The target is choline-phosphate cytidylyltransferase from Strongyloidea.

Target sequence: MAAGDSKFTPYTLEQLLNGDYPEDRPIHIFAEGVYDLFHYGHARQLRQAKEAFPNVVVTAGVCNDELVIKNKGGPLVMTHEERMASVRECKYVDHVIDHGMFFPTLELLDEIQADLIAHDDIPYGCPNSDDCYRPFKNADRFLTTQRTKNISTTDLIQRIIDNSENFRERNTKREKSG

Starting binder sequence: SEELKKKLEALLDEVREMHEAVGDPDSPEGVYVEVLLNIVKEYSKYPNVTERQFNVIQKAVRKLRKRLEALQ

Predicted complex (target, then binder):
Amino acid sequence: MAAGDSKFTPYTLEQLLNGDYPEDRPIHIFAEGVYDLFHYGHARQLRQAKEAFPNVVVTAGVCNDELVIKNKGGPLVMTHEERMASVRECKYVDHVIDHGMFFPTLELLDEIQADLIAHDDIPYGCPNSDDCYRPFKNADRFLTTQRTKNISTTDLIQRIIDNSENFRERNTKREKSG
Amino acid sequence: SEELKKKLEALLDEVREMHEAVGDPDSPEGVYVEVLLNIVKEYSKYPNVTERQFNVIQKAVRKLRKRLEALQ
Repeated sequence: MAAGDSKFTPYTLEQLLNGDYPEDRPIHIFAEGVYDLFHYGHARQLRQAKEAFPNVVVTAGVCNDELVIKNKGGPLVMTHEERMASVRECKYVDHVIDHGMFFPTLELLDEIQADLIAHDDIPYGCPNSDDCYRPFKNADRFLTTQRTKNISTTDLIQRIIDNSENFRERNTKREKSG
Repeated sequence: SEELKKKLEALLDEVREMHEAVGDPDSPEGVYVEVLLNIVKEYSKYPNVTERQFNVIQKAVRKLRKRLEALQ
């Protein structure tokens, strides 16, 4: 009843797998990404988080344009607002935020009261480390998800580029028609 | 240890078989098998998997196998 203690005590992956945790609140899983040209591969990774355990709440962090351009380069196809809106419509996502960082931290998880971060297992380099997700792995707060084969933003963009004259002609015809 | 790593690799093979055998990969069971497969793969990369970690994972796999057998 009394909420005098503001300290967040996260569940660990081991506790969740073992069923050894108090089940008095939802499990909160954070996933983050760029989510440009949101596709079913993105949705499937979010589903893995949502359906990993009973009673999960998923928060998706959508990287803003400035951070993406600074750290990965551009361009992006969709605006940040469009990417946020697209992710919000995904049925496996309960909350969408601009988390304001490209390299998430354990402090961020504690601030938003998330137990785990969900991401694929490919190490991603960051300043002073070859894997920015290692602190989450070391803390037992990392849920590995799997990318879906044969779908990616890069592949979609490449398909458009490879067929660009046909798409240009199609758009011209449709503008004239309507 | 090397013995636990070999046992974990055998467990990984078991989960791969379960993943291939699930009828509808988009069912709740199919998604959970995939989540469990991902977890076991990650643990198999650790140089020093503990006996406790192995027992937790083995228990989860055993529970899932019973759920899948109950479906067919």

No measurements underlie this account; its structures and binding outcomes are all computed predictions.

If we introduce p.Val56Ile into the binder's third helix, predicted binding holds steady. Valine rests against target Glu14, Leu17 and Asn18, and isoleucine meets the same residues. Its extra carbon finds no new partner, and the starting design remains the running best.

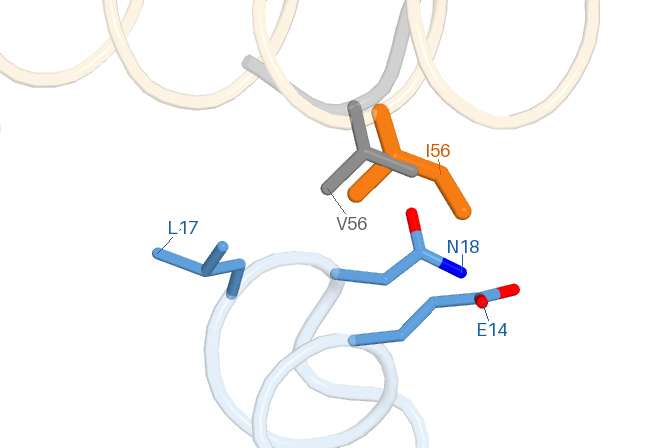
Binder change p.Val56Ile beside target Glu14, Leu17 and Asn18, with the old side chain gray, the new one orange and target residues blue. Each close-up shows one of several predicted models, with close polar atoms joined by dashes; the description keeps to bonds found in a majority of the models.

As for p.Lys45Arg, in the second helix, the mutant is predicted to bind much like the running best. Both side chains are long and positively charged, and each forms a salt bridge with target Asp121. Arginine's broader charged group brings no evident advantage, so lysine stays.

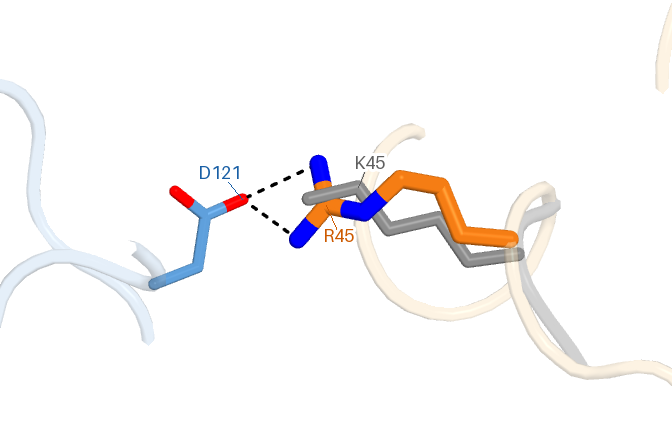
Binder change p.Lys45Arg with target Asp121.

Computed affinity following p.Glu42Gly, also in the second helix, turns out far higher. The glutamate forms a salt bridge with target Lys137 but lies close to the negative charge of target Asp121. Glycine gives up both interactions and only grazes target Asp121 and Thr144. Elsewhere, binder Lys41 gains a hydrogen bond to target Gln146, while binder Tyr46 and Ile57 settle against target Lys137 and Leu17, respectively. Relief of repulsion, together with these new contacts, probably outweighs the lost bridge. This mutant becomes the running best.

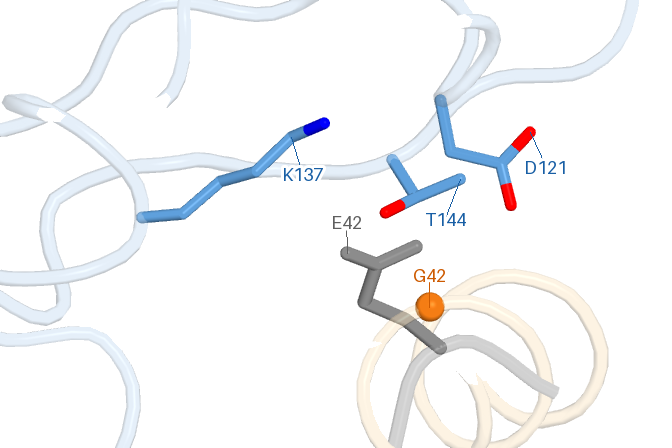
Binder change p.Glu42Gly with target Asp121, Lys137 and Thr144.

If we make p.Lys59Ser in the third helix, we see looser predicted binding. Lysine only brushes target Asn18, and serine has no lasting contact, so the local difference explains little. Farther away, the mutant loses the backbone hydrogen bond between binder Asp26 and target Arg47, the salt bridge between binder Glu34 and target Arg44, and the hydrogen bond between binder Lys41 and target Gln146. These losses may account for the decline, though their link to the change is unclear. Lysine is retained.

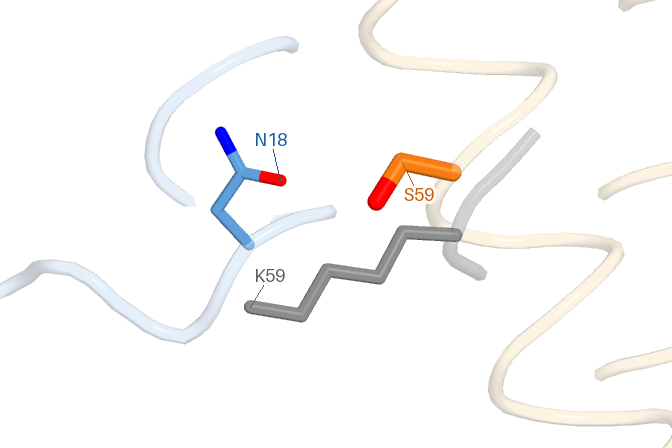
Binder change p.Lys59Ser with target Asn18.

With p.Gly42Asn, the binder is expected to hold the target far more loosely. Glycine sits lightly against target Asp121 and Thr144, whereas the mutant cannot be placed on the target reliably, leaving its contacts unknown. A short amide might take up room here without reaching suitable hydrogen-bond partners, but that is conjecture. The running best keeps glycine.

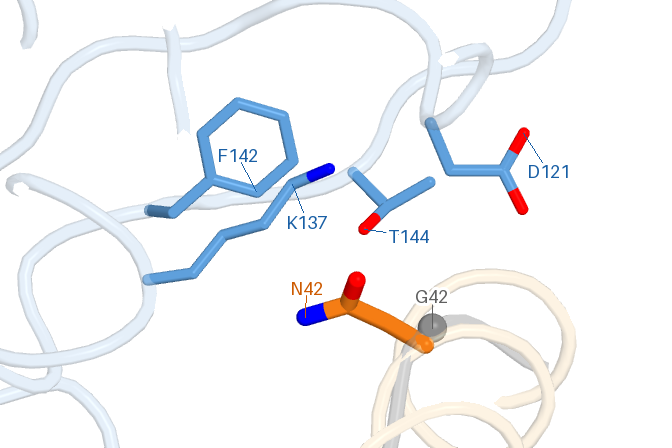
Binder change p.Gly42Asn with target Asp121, Lys137, Phe142 and Thr144.

Modelled affinity after p.Asn38Asp, in the second helix, comes out far lower. The asparagine hydrogen-bonds to target Gln48 and lies against target Thr144, Thr145 and Gln146; for the mutant, no dependable bound arrangement emerges. Aspartate has nearly the same shape, but its side chain cannot donate a hydrogen bond and carries a charge that is costly to shield from water. Either difference could be responsible, and the change is discarded.

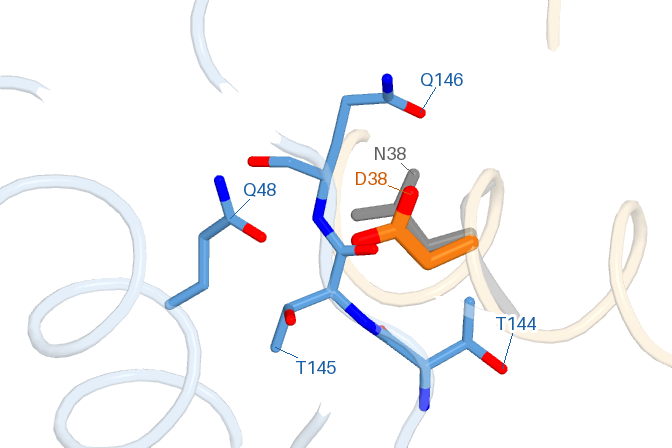
Binder change p.Asn38Asp, laid onto the earlier design's pose, with target Gln48, Thr144, Thr145 and Gln146.

If we introduce p.Val31Ile into the second helix, predicted binding tightens. Valine scarcely reaches target Arg47 and Glu51, whereas isoleucine packs against that arginine. The added carbon plausibly closes a gap while preserving valine's branching near the backbone. Binder Arg52 also gains a salt bridge with target Asp20, although binder Ile57 loses its contact with target Leu17. The change is carried forward alongside p.Glu42Gly.

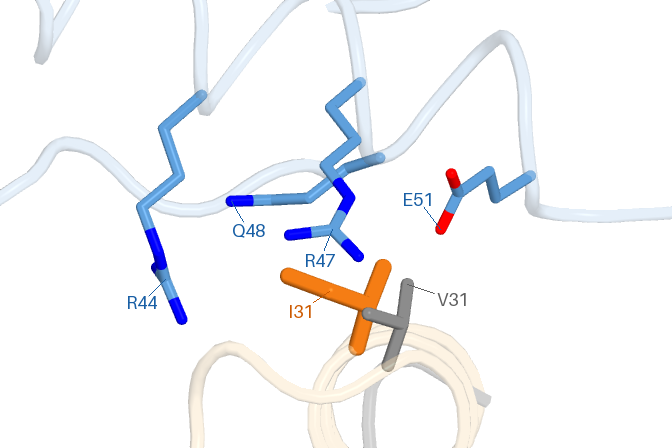
Binder change p.Val31Ile with target Arg44, Arg47, Gln48 and Glu51.

As for p.Gln53Thr, in the third helix, this mutant is predicted to bind more tightly than the running best. Glutamine simply leans on target Glu14, while threonine makes a hydrogen bond to it. A hydroxyl on a short side chain suits a carboxylate partner and has little mobility to lose on binding, which may explain the gain. Threonine joins the running best.

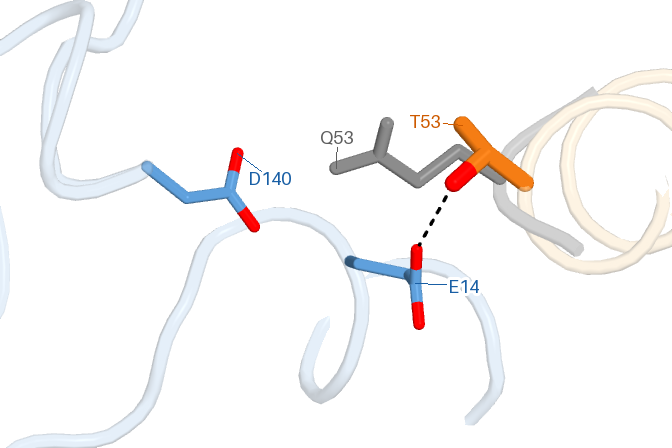
Binder change p.Gln53Thr with target Glu14 and Asp140.

Predicted affinity following p.Asp26Gly/p.Ile31Leu turns out far lower. In the loop before the second helix, binder Asp26 has a salt bridge with target Arg44 and a backbone hydrogen bond to target Arg47; glycine keeps only a faint touch on the latter. Leucine at binder position 31 still lies against target Arg47, as isoleucine does. Binder Asn38 gains contact with target Thr145, while binder Val35 loses contact with target Gln48. Removing an acidic anchor and making the loop more flexible is a plausible cause, but the effects of the two changes cannot be separated. Neither is kept.

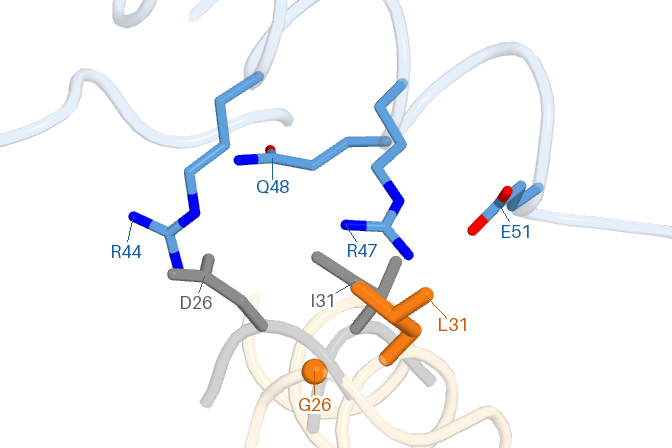
Binder changes p.Asp26Gly/p.Ile31Leu with target Arg44, Arg47, Gln48 and Glu51.

If we introduce p.Gly42Gln/p.Val56Ile, we see tighter binding in the model. Binder Gly42 has no persistent target contact in the running best. Glutamine reaches a target strand, where it hydrogen-bonds to the backbone of Phe142 and Thr144, makes a further hydrogen bond to Thr144 and rests against Phe142. Binder Ile56 keeps valine's target neighbors, Glu14, Leu17 and Asn18.

Because p.Val56Ile alone makes little difference in the starting design, glutamine is the likelier source of the gain, though it is not tested separately. It offers glutamate's length without the negative charge, and may place its amide where the shorter asparagine cannot. Both changes are carried forward.

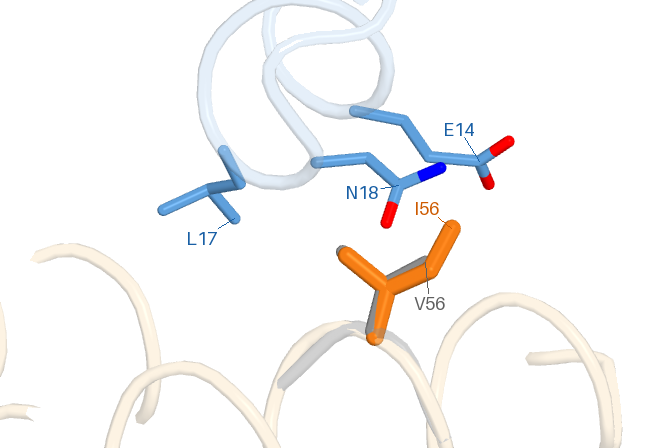
Binder change p.Val56Ile with target Glu14, Leu17 and Asn18.

With p.Glu34Leu in the second helix, the mutant is expected to bind about as well as the running best. It trades glutamate's salt bridge with target Arg44 for leucine's packing against target Gln48 and Gln146. Binder Gln42 also gains packing against target Thr144, while binder Pro25 loses a backbone hydrogen bond to target Arg44. The gains and losses appear to cancel, and glutamate stays.

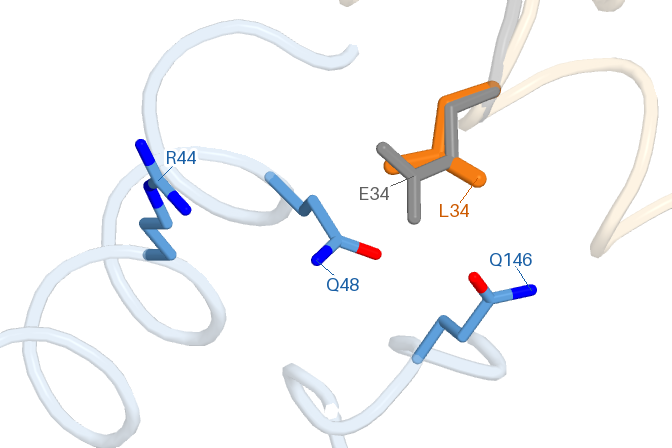
Binder change p.Glu34Leu with target Arg44, Gln48 and Gln146.

Computed affinity after p.Asn38Val proves far lower. In the running best, asparagine hydrogen-bonds to target Gln48 and to the backbone of target Thr144, against which it also rests. Valine touches target Thr144 and Gln146 but supplies neither bond, and the salt bridge between binder Arg52 and target Asp20 disappears too. Taken with the aspartate mutant, this suggests that the site needs the hydrogen bonding of a neutral amide, for which similar bulk is no substitute. Asparagine is retained.

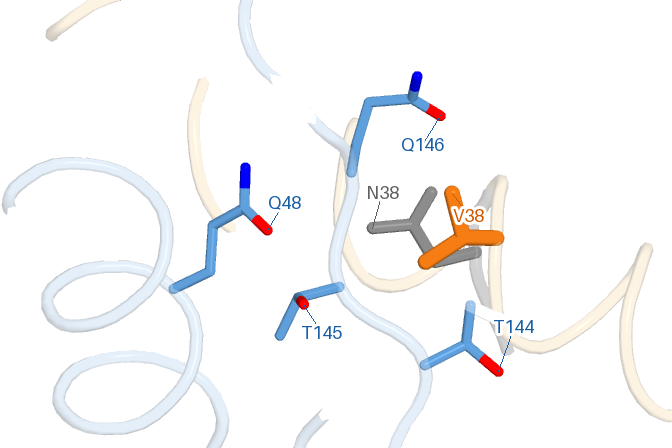
Binder change p.Asn38Val with target Gln48, Thr144, Thr145 and Gln146.

If we make p.Gln42Tyr, predicted binding loosens. Tyrosine lies against target Leu13, Lys137 and Phe142 and hydrogen-bonds to the backbone of that lysine. It forfeits glutamine's hydrogen bonds to target Phe142 and Thr144, and the ring's broader contact apparently fails to repay that loss. The running best keeps glutamine.

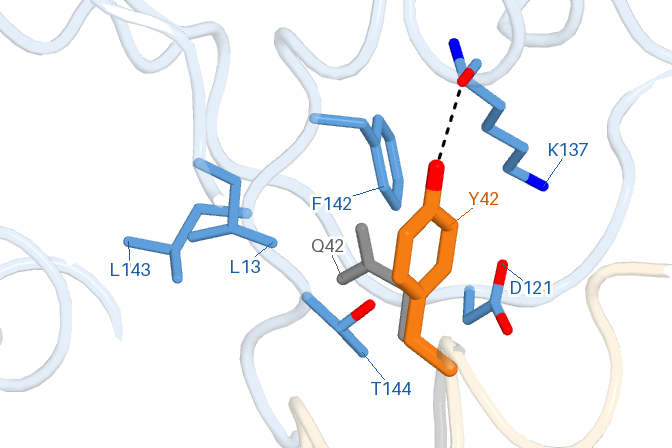
Binder change p.Gln42Tyr with target Leu13, Asp121, Lys137, Phe142, Leu143 and Thr144.

As for p.Pro25Glu, in the loop before the second helix, the mutant is modelled to bind much like the running best. Both residues make a backbone hydrogen bond to target Arg44, and glutamate adds no salt bridge despite its complementary charge. A contact made through the main chain is probably indifferent to this exchange. Proline stays.

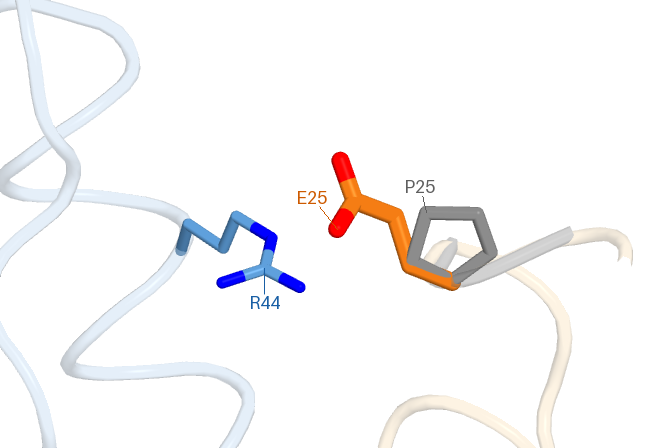
Binder change p.Pro25Glu with target Arg44.

Predicted affinity following p.Lys45Glu turns out essentially unchanged. The salt bridge with target Asp121 gives way to a close approach of two negative charges, ordinarily unfavorable. However, binder Lys41, one helical turn away, now forms its own bridge with that aspartate and may compensate. The change is not adopted.

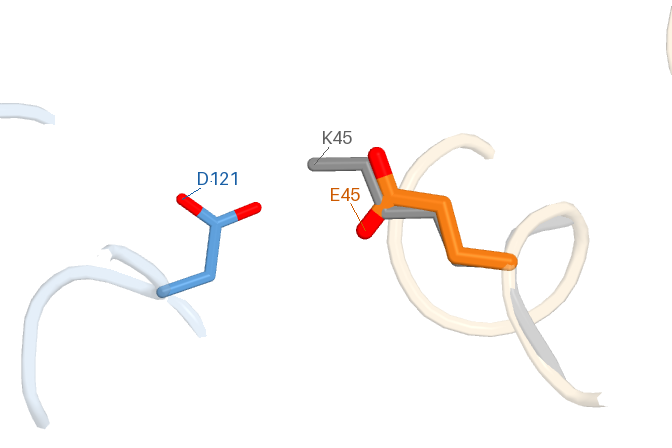
Binder change p.Lys45Glu with target Asp121.

The best design overall carries p.Val31Ile/p.Glu42Gln/p.Gln53Thr/p.Val56Ile. It is predicted to bind far more tightly than the starting design, and its interface is modelled with confidence.

Final binder sequence: SEELKKKLEALLDEVREMHEAVGDPDSPEGIYVEVLLNIVKQYSKYPNVTERTFNIIQKAVRKLRKRLEALQ

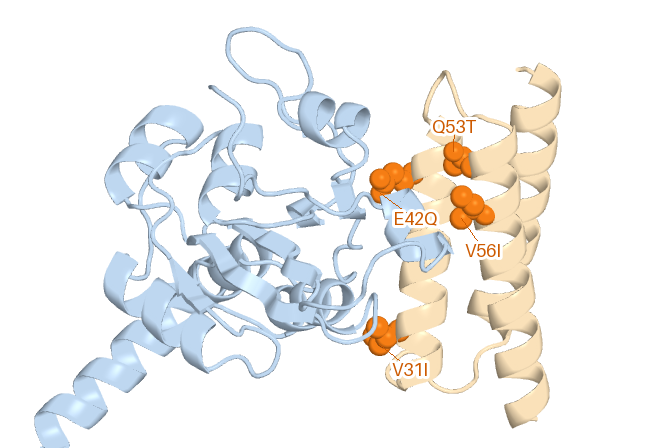
The whole final complex, with the target pale blue, the binder pale orange and the side chains that differ from the start as orange spheres.

Against this target, the predictions favor neutral amides on the binder's second helix, facing the target strand from Phe142 to Thr144. Binder position 38 does best with asparagine, which links that strand to target Gln48, and position 42 with glutamine, which reaches the strand's backbone. Beside them, binder Val35 packs against target Gln48 and Ala52, binder Ile39 against target Leu13, Leu17 and Leu143, and binder Tyr43 against target Leu13 and Asp140, although no mutant tests these positions.

Near target Arg44 and Arg47, the predictions favor isoleucine at binder position 31 and keeping the acidic binder Asp26. On the third helix, they favor threonine at position 53 as a hydrogen-bond partner for target Glu14, next to binder Arg52 and its salt bridges with target Glu14 and Asp20. Binder positions 25, 34, 45 and 56 tolerate the substitutions tried. They disfavor aspartate or valine at binder position 38; glutamate, asparagine or tyrosine at 42; serine at 59; and glycine at 26 combined with leucine at 31.